# Designing a minibinder against carbonic anhydrase

The target is a carbonic anhydrase from Pseudomonadota: MDFLETVLQRNAEFADNDFAAELKIIPSQKTMIIGCVDPRVDPMDVLKLAPGEAAVIRNVGGRVNPALLETMAILRTVSKVGGNEVGQGWNLIVLHHTDCGISGCYHQAPELLARHMGVAEEHLAALEIDDPYKAVAVDVAALKANPRLPGGFKVSGLVYDVKTGRIDTVVPAQLLRTE

The starting binder is: SEYEKELIRSMMQAAVIQMDQAYKAFVREGGEPEDLKEEIRQIQKYLLEEFDEDLTEKTKKELREAVEEYLDSGGNEEDSEKFIKRLFEIIKRN

Structure prediction before any mutation:
């Protein structure tokens, strides 16, 4: 059985046994998590999220880049049309991890990574690509500096260690400026 | 420590990158540079307040001067590129 057939069979079992019809489009915990695409660090798994608790967005590195900000703007717009305001009272969690493949891209194809990050190649060093503990602090600083984010988010920066399965809180939760 | 100083510089430079990206997006949408003056001042205020204890008085003065010179310019693409480069160097020397 090929893997597509396998996951369709798993979905049939899910529909029969585990499906929850009453989940809402707005996360029940008013939480948005930014994480890496690395299959070892799925936020649903490593944070043991229940279905519907958080919106999870994943990219290479779990980075705050133009594409992420655009995704957040779209989600805010869609939520507003539905009568919900994203920002005030929400958690915004940036989750990085050790041994991230983004470092390989940086050293093998820096121009490609510069496009991903939306920066000139000579500015990649400021983004601390090789050190997730620095990078997550850098990304939280970028979020705090952004005048176009809605106020009232509680922003934090976490690093998951792929060798131990443990999370370090690098940037404790703090409110974004409301003005 | 040297580790903390390097991290603070990177955090400030990331804030400058955020400002540059916001500026470019606004102009691309048809905005006039004059309409961004308040946003530029807010990012300057953020840098000076958030990193107050990490910035020398010389660096604070240079940041203020760079922002005011930029706000007095035409704010075209060339002015903006020079401004971002200047901010990076000011922070790097801190």
């Amino acid at each position: 059985m090929d893997f597509l057939e396998t996951v369709l069979q798993r979905n049939a079992e899910f529909a029969d046994n585990d499906f929850a019809a009453e989940l809402k489009i707005i996360p029940s915990q008013k939480t948005m998590i930014i994480g890496c695409v690395d299959p070892r660090v799925d936020p649903m798994d490593v944070l043991k999220l229940a279905p519907g608790e958080a919106a999870v967005i994943r990219n290479v590195g779990g980075r705050v880049n133009p594409a992420l900000l655009e995704t957040m703007a779209i989600l805010r717009t869609v939520s507003k049309v539905g009568g919900n305001e994203v920002g005030q009272g929400w958690n915004l969690i940036v989750l990085h991890h050790t041994d991230c493949g983004i470092s390989g891209c940086y050293h093998q194809a820096p121009e490609l990574l510069a496009r991903h990050m939306g920066v000139a190649e000579e500015h990649l060093a400021a983004l601390e690509i090789d050190d997730p503990y620095k990078a997550v602090a850098v990304d939280v600083a970028a979020l705090k500096a952004n005048p176009r984010l809605p106020g009232g988010f509680k922003v934090s920066g976490l690093v998951y260690d792929v060798k131990t399965g443990r999370i370090d809180t690098v940037v404790p939760a703090q409110l974004l400026r409301t003005e | 420590s040297e580790y903390e100083k390097e991290l603070i510089r990177s955090m400030m430079q990331a804030a400058v990158i955020q400002m540059d990206q916001a500026y470019k997006a606004f102009v691309r949408e048809g905005g006039e540079p004059e309409d961004l003056k308040e946003e530029i001042r807010q990012i300057q205020k953020y840098l000076l307040e958030e990193f107050d204890e990490d910035l020398t008085e010389k660096t604070k003065k240079e940041l203020r001067e760079a922002v005011e010179e930029y706000l007095d310019s035409g704010g075209n693409e060339e002015d903006s590129e020079k401004f971002i480069k200047r901010l990076f160097e000011i922070i790097k020397r801190n």

All structures and effects here are a model's predictions, plausible but untested by experiment.

## E29Y, E50Q and F88Q

Problem: How do E29Y, E50Q and F88Q affect the starting binder?

Solution: The predicted effect is strongly negative, with no reliable bound arrangement. The changes remove the salt bridge from Glu50, in binder helix 2, to target Lys144, and the helix 4 ring that rests on target His123. Binder Glu29 only grazed target Arg148. Any of these changes could be responsible.

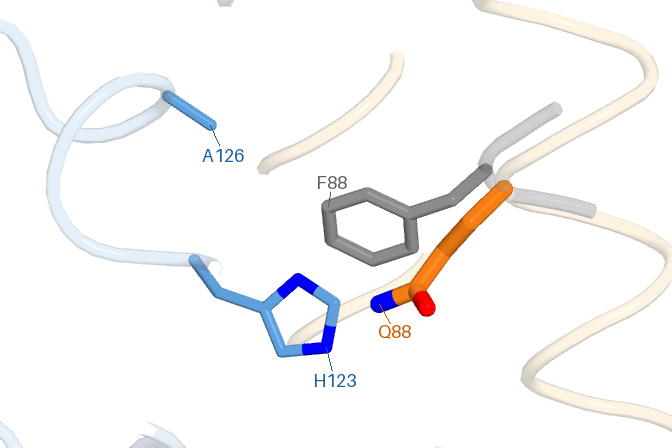
F88Q near target His123 and Ala126, with the old side chain gray, the new one orange and target residues blue. Only one of the repeated predictions is pictured each time, with dashes for its possible hydrogen bonds; the description keeps to bonds found in a majority of the models.

## S10Y, Q18H and F26W

Problem: What if binder helix 1 takes S10Y, Q18H and F26W?

Solution: This mutant is a far poorer predicted binder, and its placement is uncertain. Originally, binder Ser10 hydrogen-bonds to target Glu128, Gln18 lies against target Ala142 and Asn146, and Phe26 meets target Arg148. The new rings may crowd these sites.

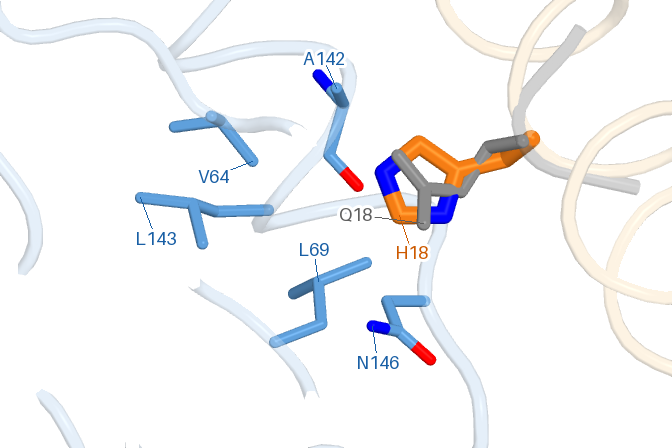
Q18H with target Leu69, Ala142 and Asn146.

## M11L, E39F and F88L

Problem: Do M11L, E39F and F88L help or hurt?

Solution: The modelled interaction gets much weaker. Binder Leu11 keeps methionine's contacts with target Ala137, Val138 and Ala141. In helix 2, however, Phe39 touches target Arg148 without glutamate's salt bridge, while binder Leu88 scarcely reaches target His123. These losses plausibly contribute.

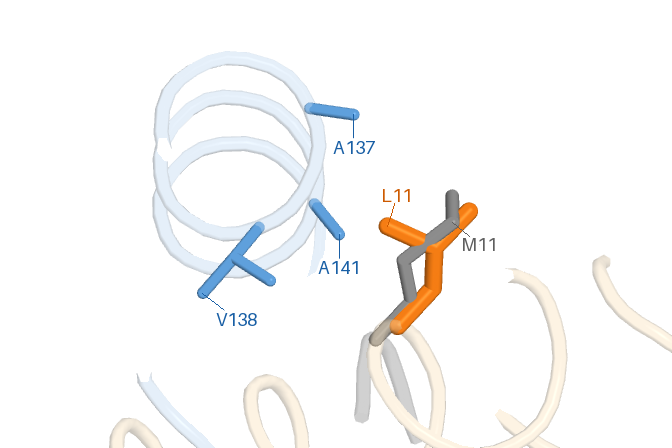
M11L beside target Ala137, Val138 and Ala141.

## Y3R and F88K

Problem: What follows from Y3R and F88K?

Solution: They are predicted to diminish binding sharply. Tyr3, in the binder's opening loop, rested on target Lys134, where arginine now brings like charges together. Binder Lys88 still touches target His123, but has no ring. Repulsion and poorer packing are both possible causes.

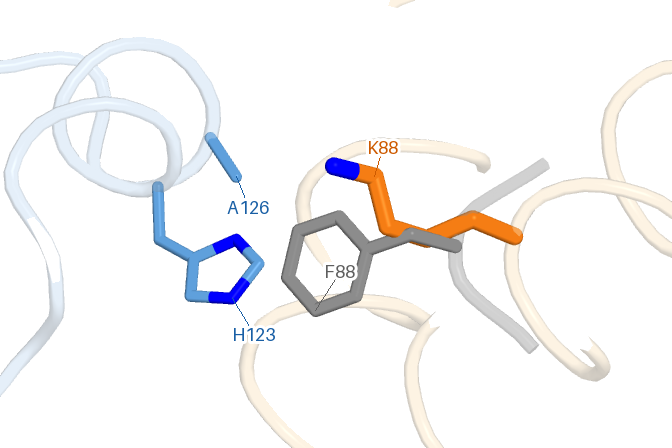
F88K beside target His123 and Ala126.

## A14M and I17H

Problem: How does helix 1 respond to A14M and I17H?

Solution: The predicted effect is negative, despite new contacts. Where alanine hardly touched, binder Met14 presses on target Ala126, Leu127 and Val138. Binder His17 retains the target Val119 contact and hydrogen-bonds to the Gly118 backbone. Yet binder Gln21 loses its hold on target Pro66, Met117 and Gly118, suggesting that the changes shift the helix.

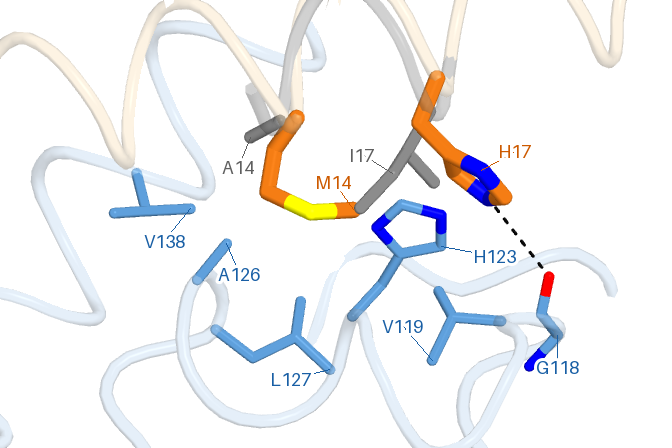
A14M and I17H among target Gly118, Val119, Ala126, Leu127 and Val138.

## S10E and M11Q

Problem: What do S10E and M11Q do to helix 1?

Solution: The modelled interaction gets stronger, making this the best design so far. The changed residues do not explain why. Binder Glu10 trades a hydrogen bond to target Glu128 for a nearby like charge, and Gln11 keeps only the target Ala141 contact. Better seating elsewhere may compensate: binder Ala14 now meets target Ala141 and Ala142, and Gln18 reaches target Ala145.

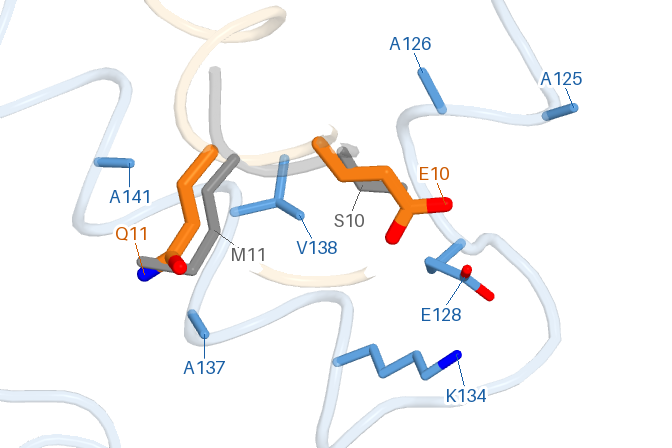
S10E and M11Q near target Ala126, Glu128, Ala137, Val138 and Ala141.

## Q11T and Y46R

Problem: With Glu10 and Gln11 carried forward, how do Q11T and Y46R fare?

Solution: Predicted binding falls steeply, and no dependable complex emerges. Tyr46, in binder helix 2, lay against target Lys144 and Ala145, so arginine there might be repelled by the lysine. At binder position 11, beside target Ala141, threonine also suits a helix less well than glutamine.

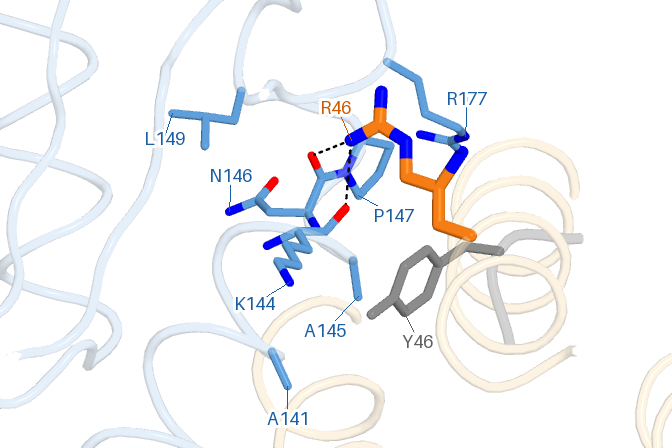
Y46R near target Lys144, Ala145 and Pro147.

## E10G and Q11D

Problem: What happens with E10G and Q11D?

Solution: The result is a much poorer predicted binder, without a trustworthy placement. Glycine removes the side chain touching target Ala126 and Glu128, while aspartate puts charge where the binder met nonpolar target Ala141. Both could also loosen helix 1.

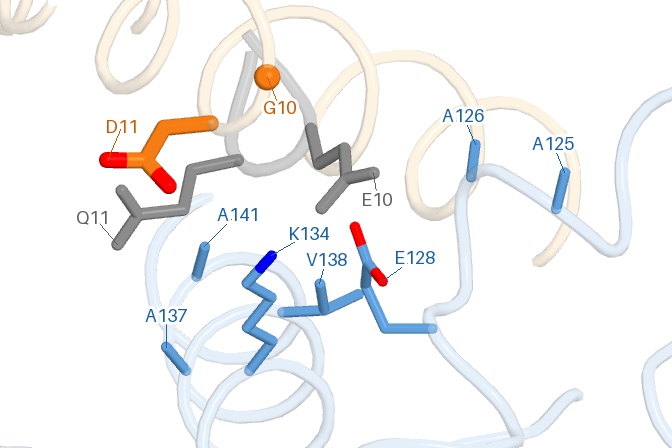
E10G and Q11D near target Ala126, Glu128 and Ala141.

## E10D, Q11M and E39D

Problem: How do E10D, Q11M and E39D compare with the best design so far?

Solution: The modelled interaction gets weaker. The shorter acids keep their partners, including binder residue 39's salt bridge to target Arg148, and binder Met11 regains target Ala137 and Val138. The cost may lie elsewhere, as binder Ala14, Gln18 and Lys24 lose contacts with target Ala141, Ala145 and Gly118, respectively.

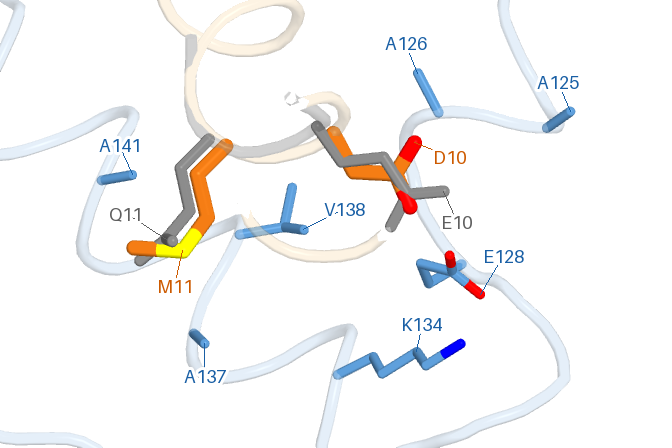
E10D and Q11M near target Glu128, Ala137, Val138 and Ala141.

## L7M and E29K

Problem: What is the effect of L7M and E29K in helix 1?

Solution: The pair is predicted to diminish binding greatly. Binder Met7 keeps leucine's contact with target Lys134 but misses Ala137. In the best design so far, binder Glu29 forms a salt bridge with target Arg148, and lysine probably turns that attraction into repulsion.

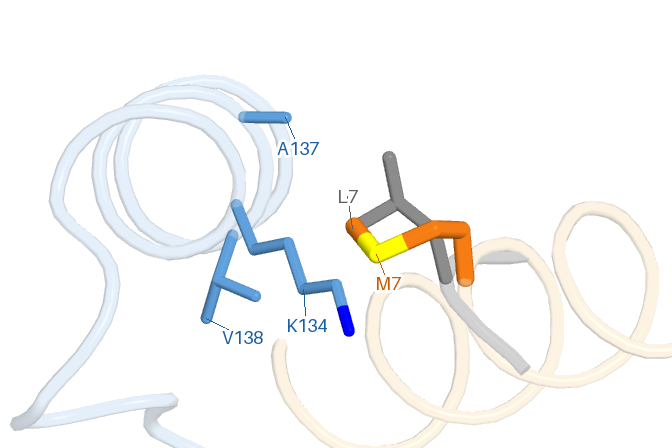
L7M beside target Lys134, Ala137 and Val138.

## L7I, Q11I and A25L

Problem: How does helix 1 take L7I, Q11I and A25L?

Solution: The predicted effect is heavily negative, leaving the binder's position unresolved. Isoleucine branches close to the backbone and may fit awkwardly where binder Leu7 and Gln11 met the target helix bearing Ala137 and Ala141. Binder Leu25 also adds bulk where alanine just brushed target Arg148.

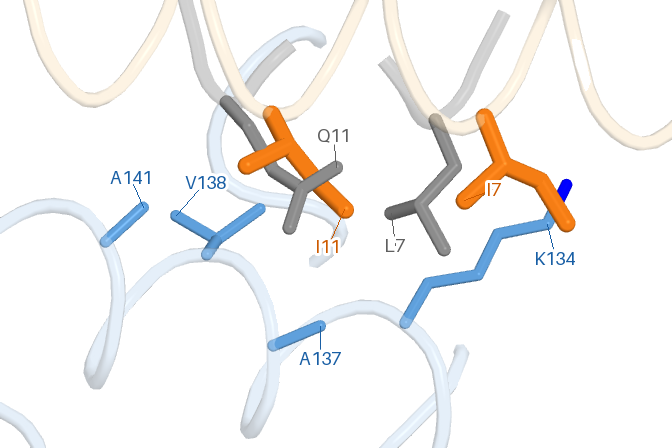
Q11I and L7I near target Lys134, Ala137, Val138 and Ala141.

## Q13F and E39K

Problem: Where do Q13F and E39K lead?

Solution: The modelled interaction gets far weaker, with no credible bound arrangement. Binder Glu39 paired with target Arg148, so reversing its charge is a likely liability. The ring replacing Gln13, which only skimmed target Ala126 from binder helix 1, may also contribute.

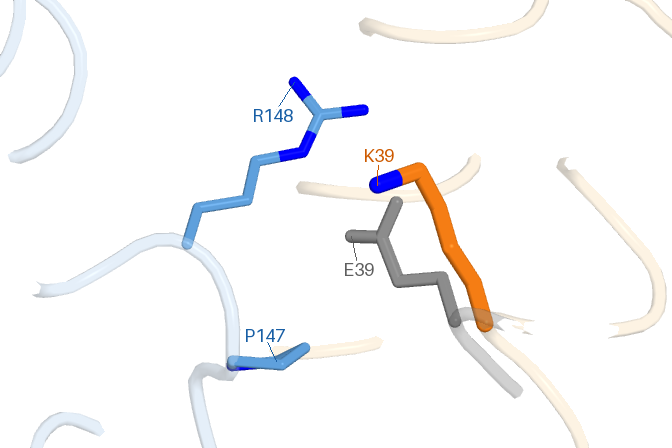
E39K near target Pro147 and Arg148, with the mutant overlaid on the earlier design's pose.

## Y3F and E10Q

Problem: What do Y3F and E10Q bring?

Solution: They give a far poorer predicted binder, which the contacts do not explain. Binder Phe3 lacks tyrosine's hydroxyl but still rests on target Lys134. Binder Gln10 loses touch with target Ala126, yet replaces the like-charge encounter with Glu128 by a hydrogen bond.

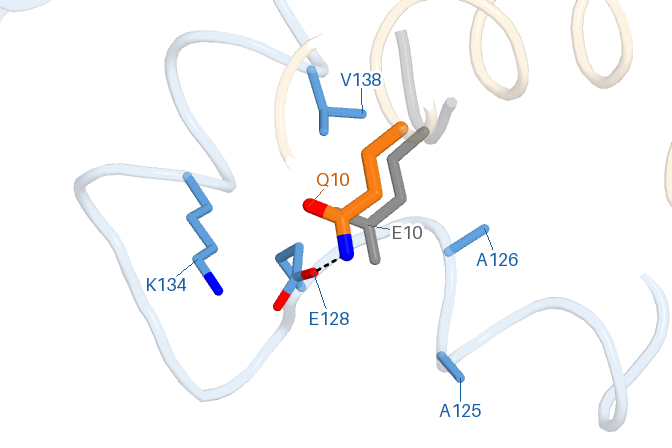
E10Q near target Ala126 and Glu128.

## E10P, Q11M and Q21Y

Problem: What comes of E10P, Q11M and Q21Y in helix 1?

Solution: Together they are predicted to boost binding, and this mutant becomes the best design so far. Binder Gln21 hydrogen-bonded to the target Gly118 backbone. Tyr21 instead bonds to the Met117 backbone and spreads across target Asn65, Pro66, Leu69, Gly118 and Val119, a largely nonpolar patch suited to a ring.

Binder Pro10, though usually awkward in helices, touches target Glu128 without a like charge, and Met11 adds target Ala137. Binder Tyr3 leaves target Lys134 to hydrogen-bond with Lys144 and Gln174. The broad Tyr21 contact is an appealing explanation, but no mutant isolates it.

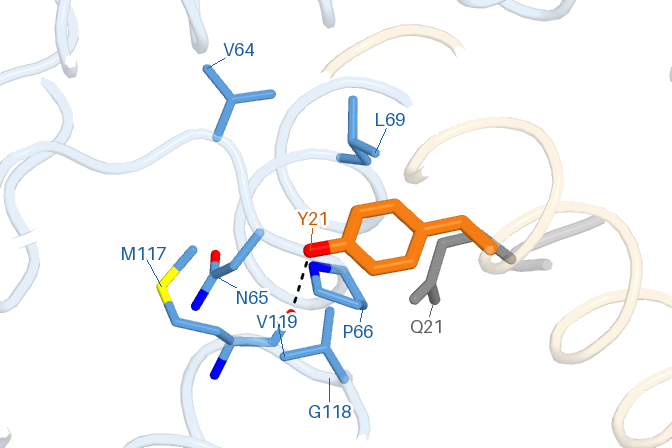
Q21Y among target Asn65, Pro66, Leu69, Met117, Gly118 and Val119.

## E6K and I84V

Problem: With Pro10, Met11 and Tyr21 in place, what do E6K and I84V do?

Solution: The predicted effect is negative. Glu6, in binder helix 1, touched target Lys134, whereas lysine finds no stable partner, perhaps through repulsion. The smaller Val84 in helix 4 still reaches target His123. Binder Tyr3 also loses its new hydrogen bonds.

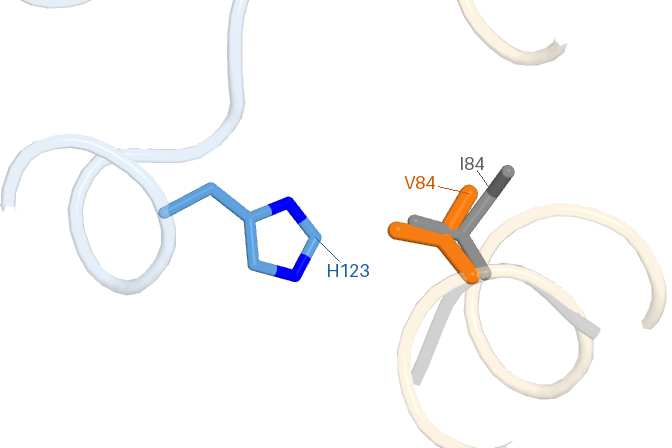
I84V beside target His123.

## What this target wants

The best design overall comes from the E10P, Q11M and Q21Y mutant: SEYEKELIRPMMQAAVIQMDYAYKAFVREGGEPEDLKEEIRQIQKYLLEEFDEDLTEKTKKELREAVEEYLDSGGNEEDSEKFIKRLFEIIKRN

It differs from the start only by S10P and Q21Y, yet is a far better predicted binder, with a confidently modelled interface.

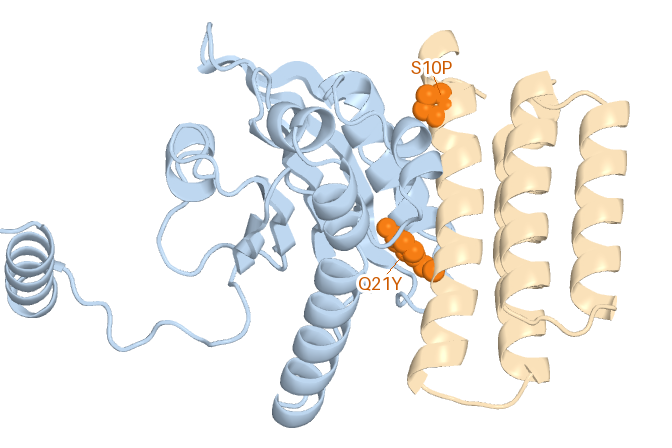
The final complex, with the target pale blue, the binder pale orange and side chains that differ from the start as orange spheres.

Because changes always came in groups, preferences at single positions remain inferences. The predictions favor a close-fitting binder helix 1, with Leu7, Met11 and small Ala14 along target Ala137, Val138 and Ala141, Ile17 on target Val119, and Tyr21 covering the patch around target Pro66. Position 11 also tolerates glutamine. At position 10, proline and glutamate each appear in improved mutants, so no simple charge rule applies.

Around this core, the predictions favor acids at binder positions 29 and 39 for target Arg148, at 50 for target Lys144, and at 6 near target Lys134. They also favor keeping binder Tyr3 by target Gln174, Tyr46 on target Lys144 and Ala145, and Phe88 on target His123. They disfavor positive charges facing the target's basic residues, replacement of Phe88, and extra bulk at binder positions 13 and 14.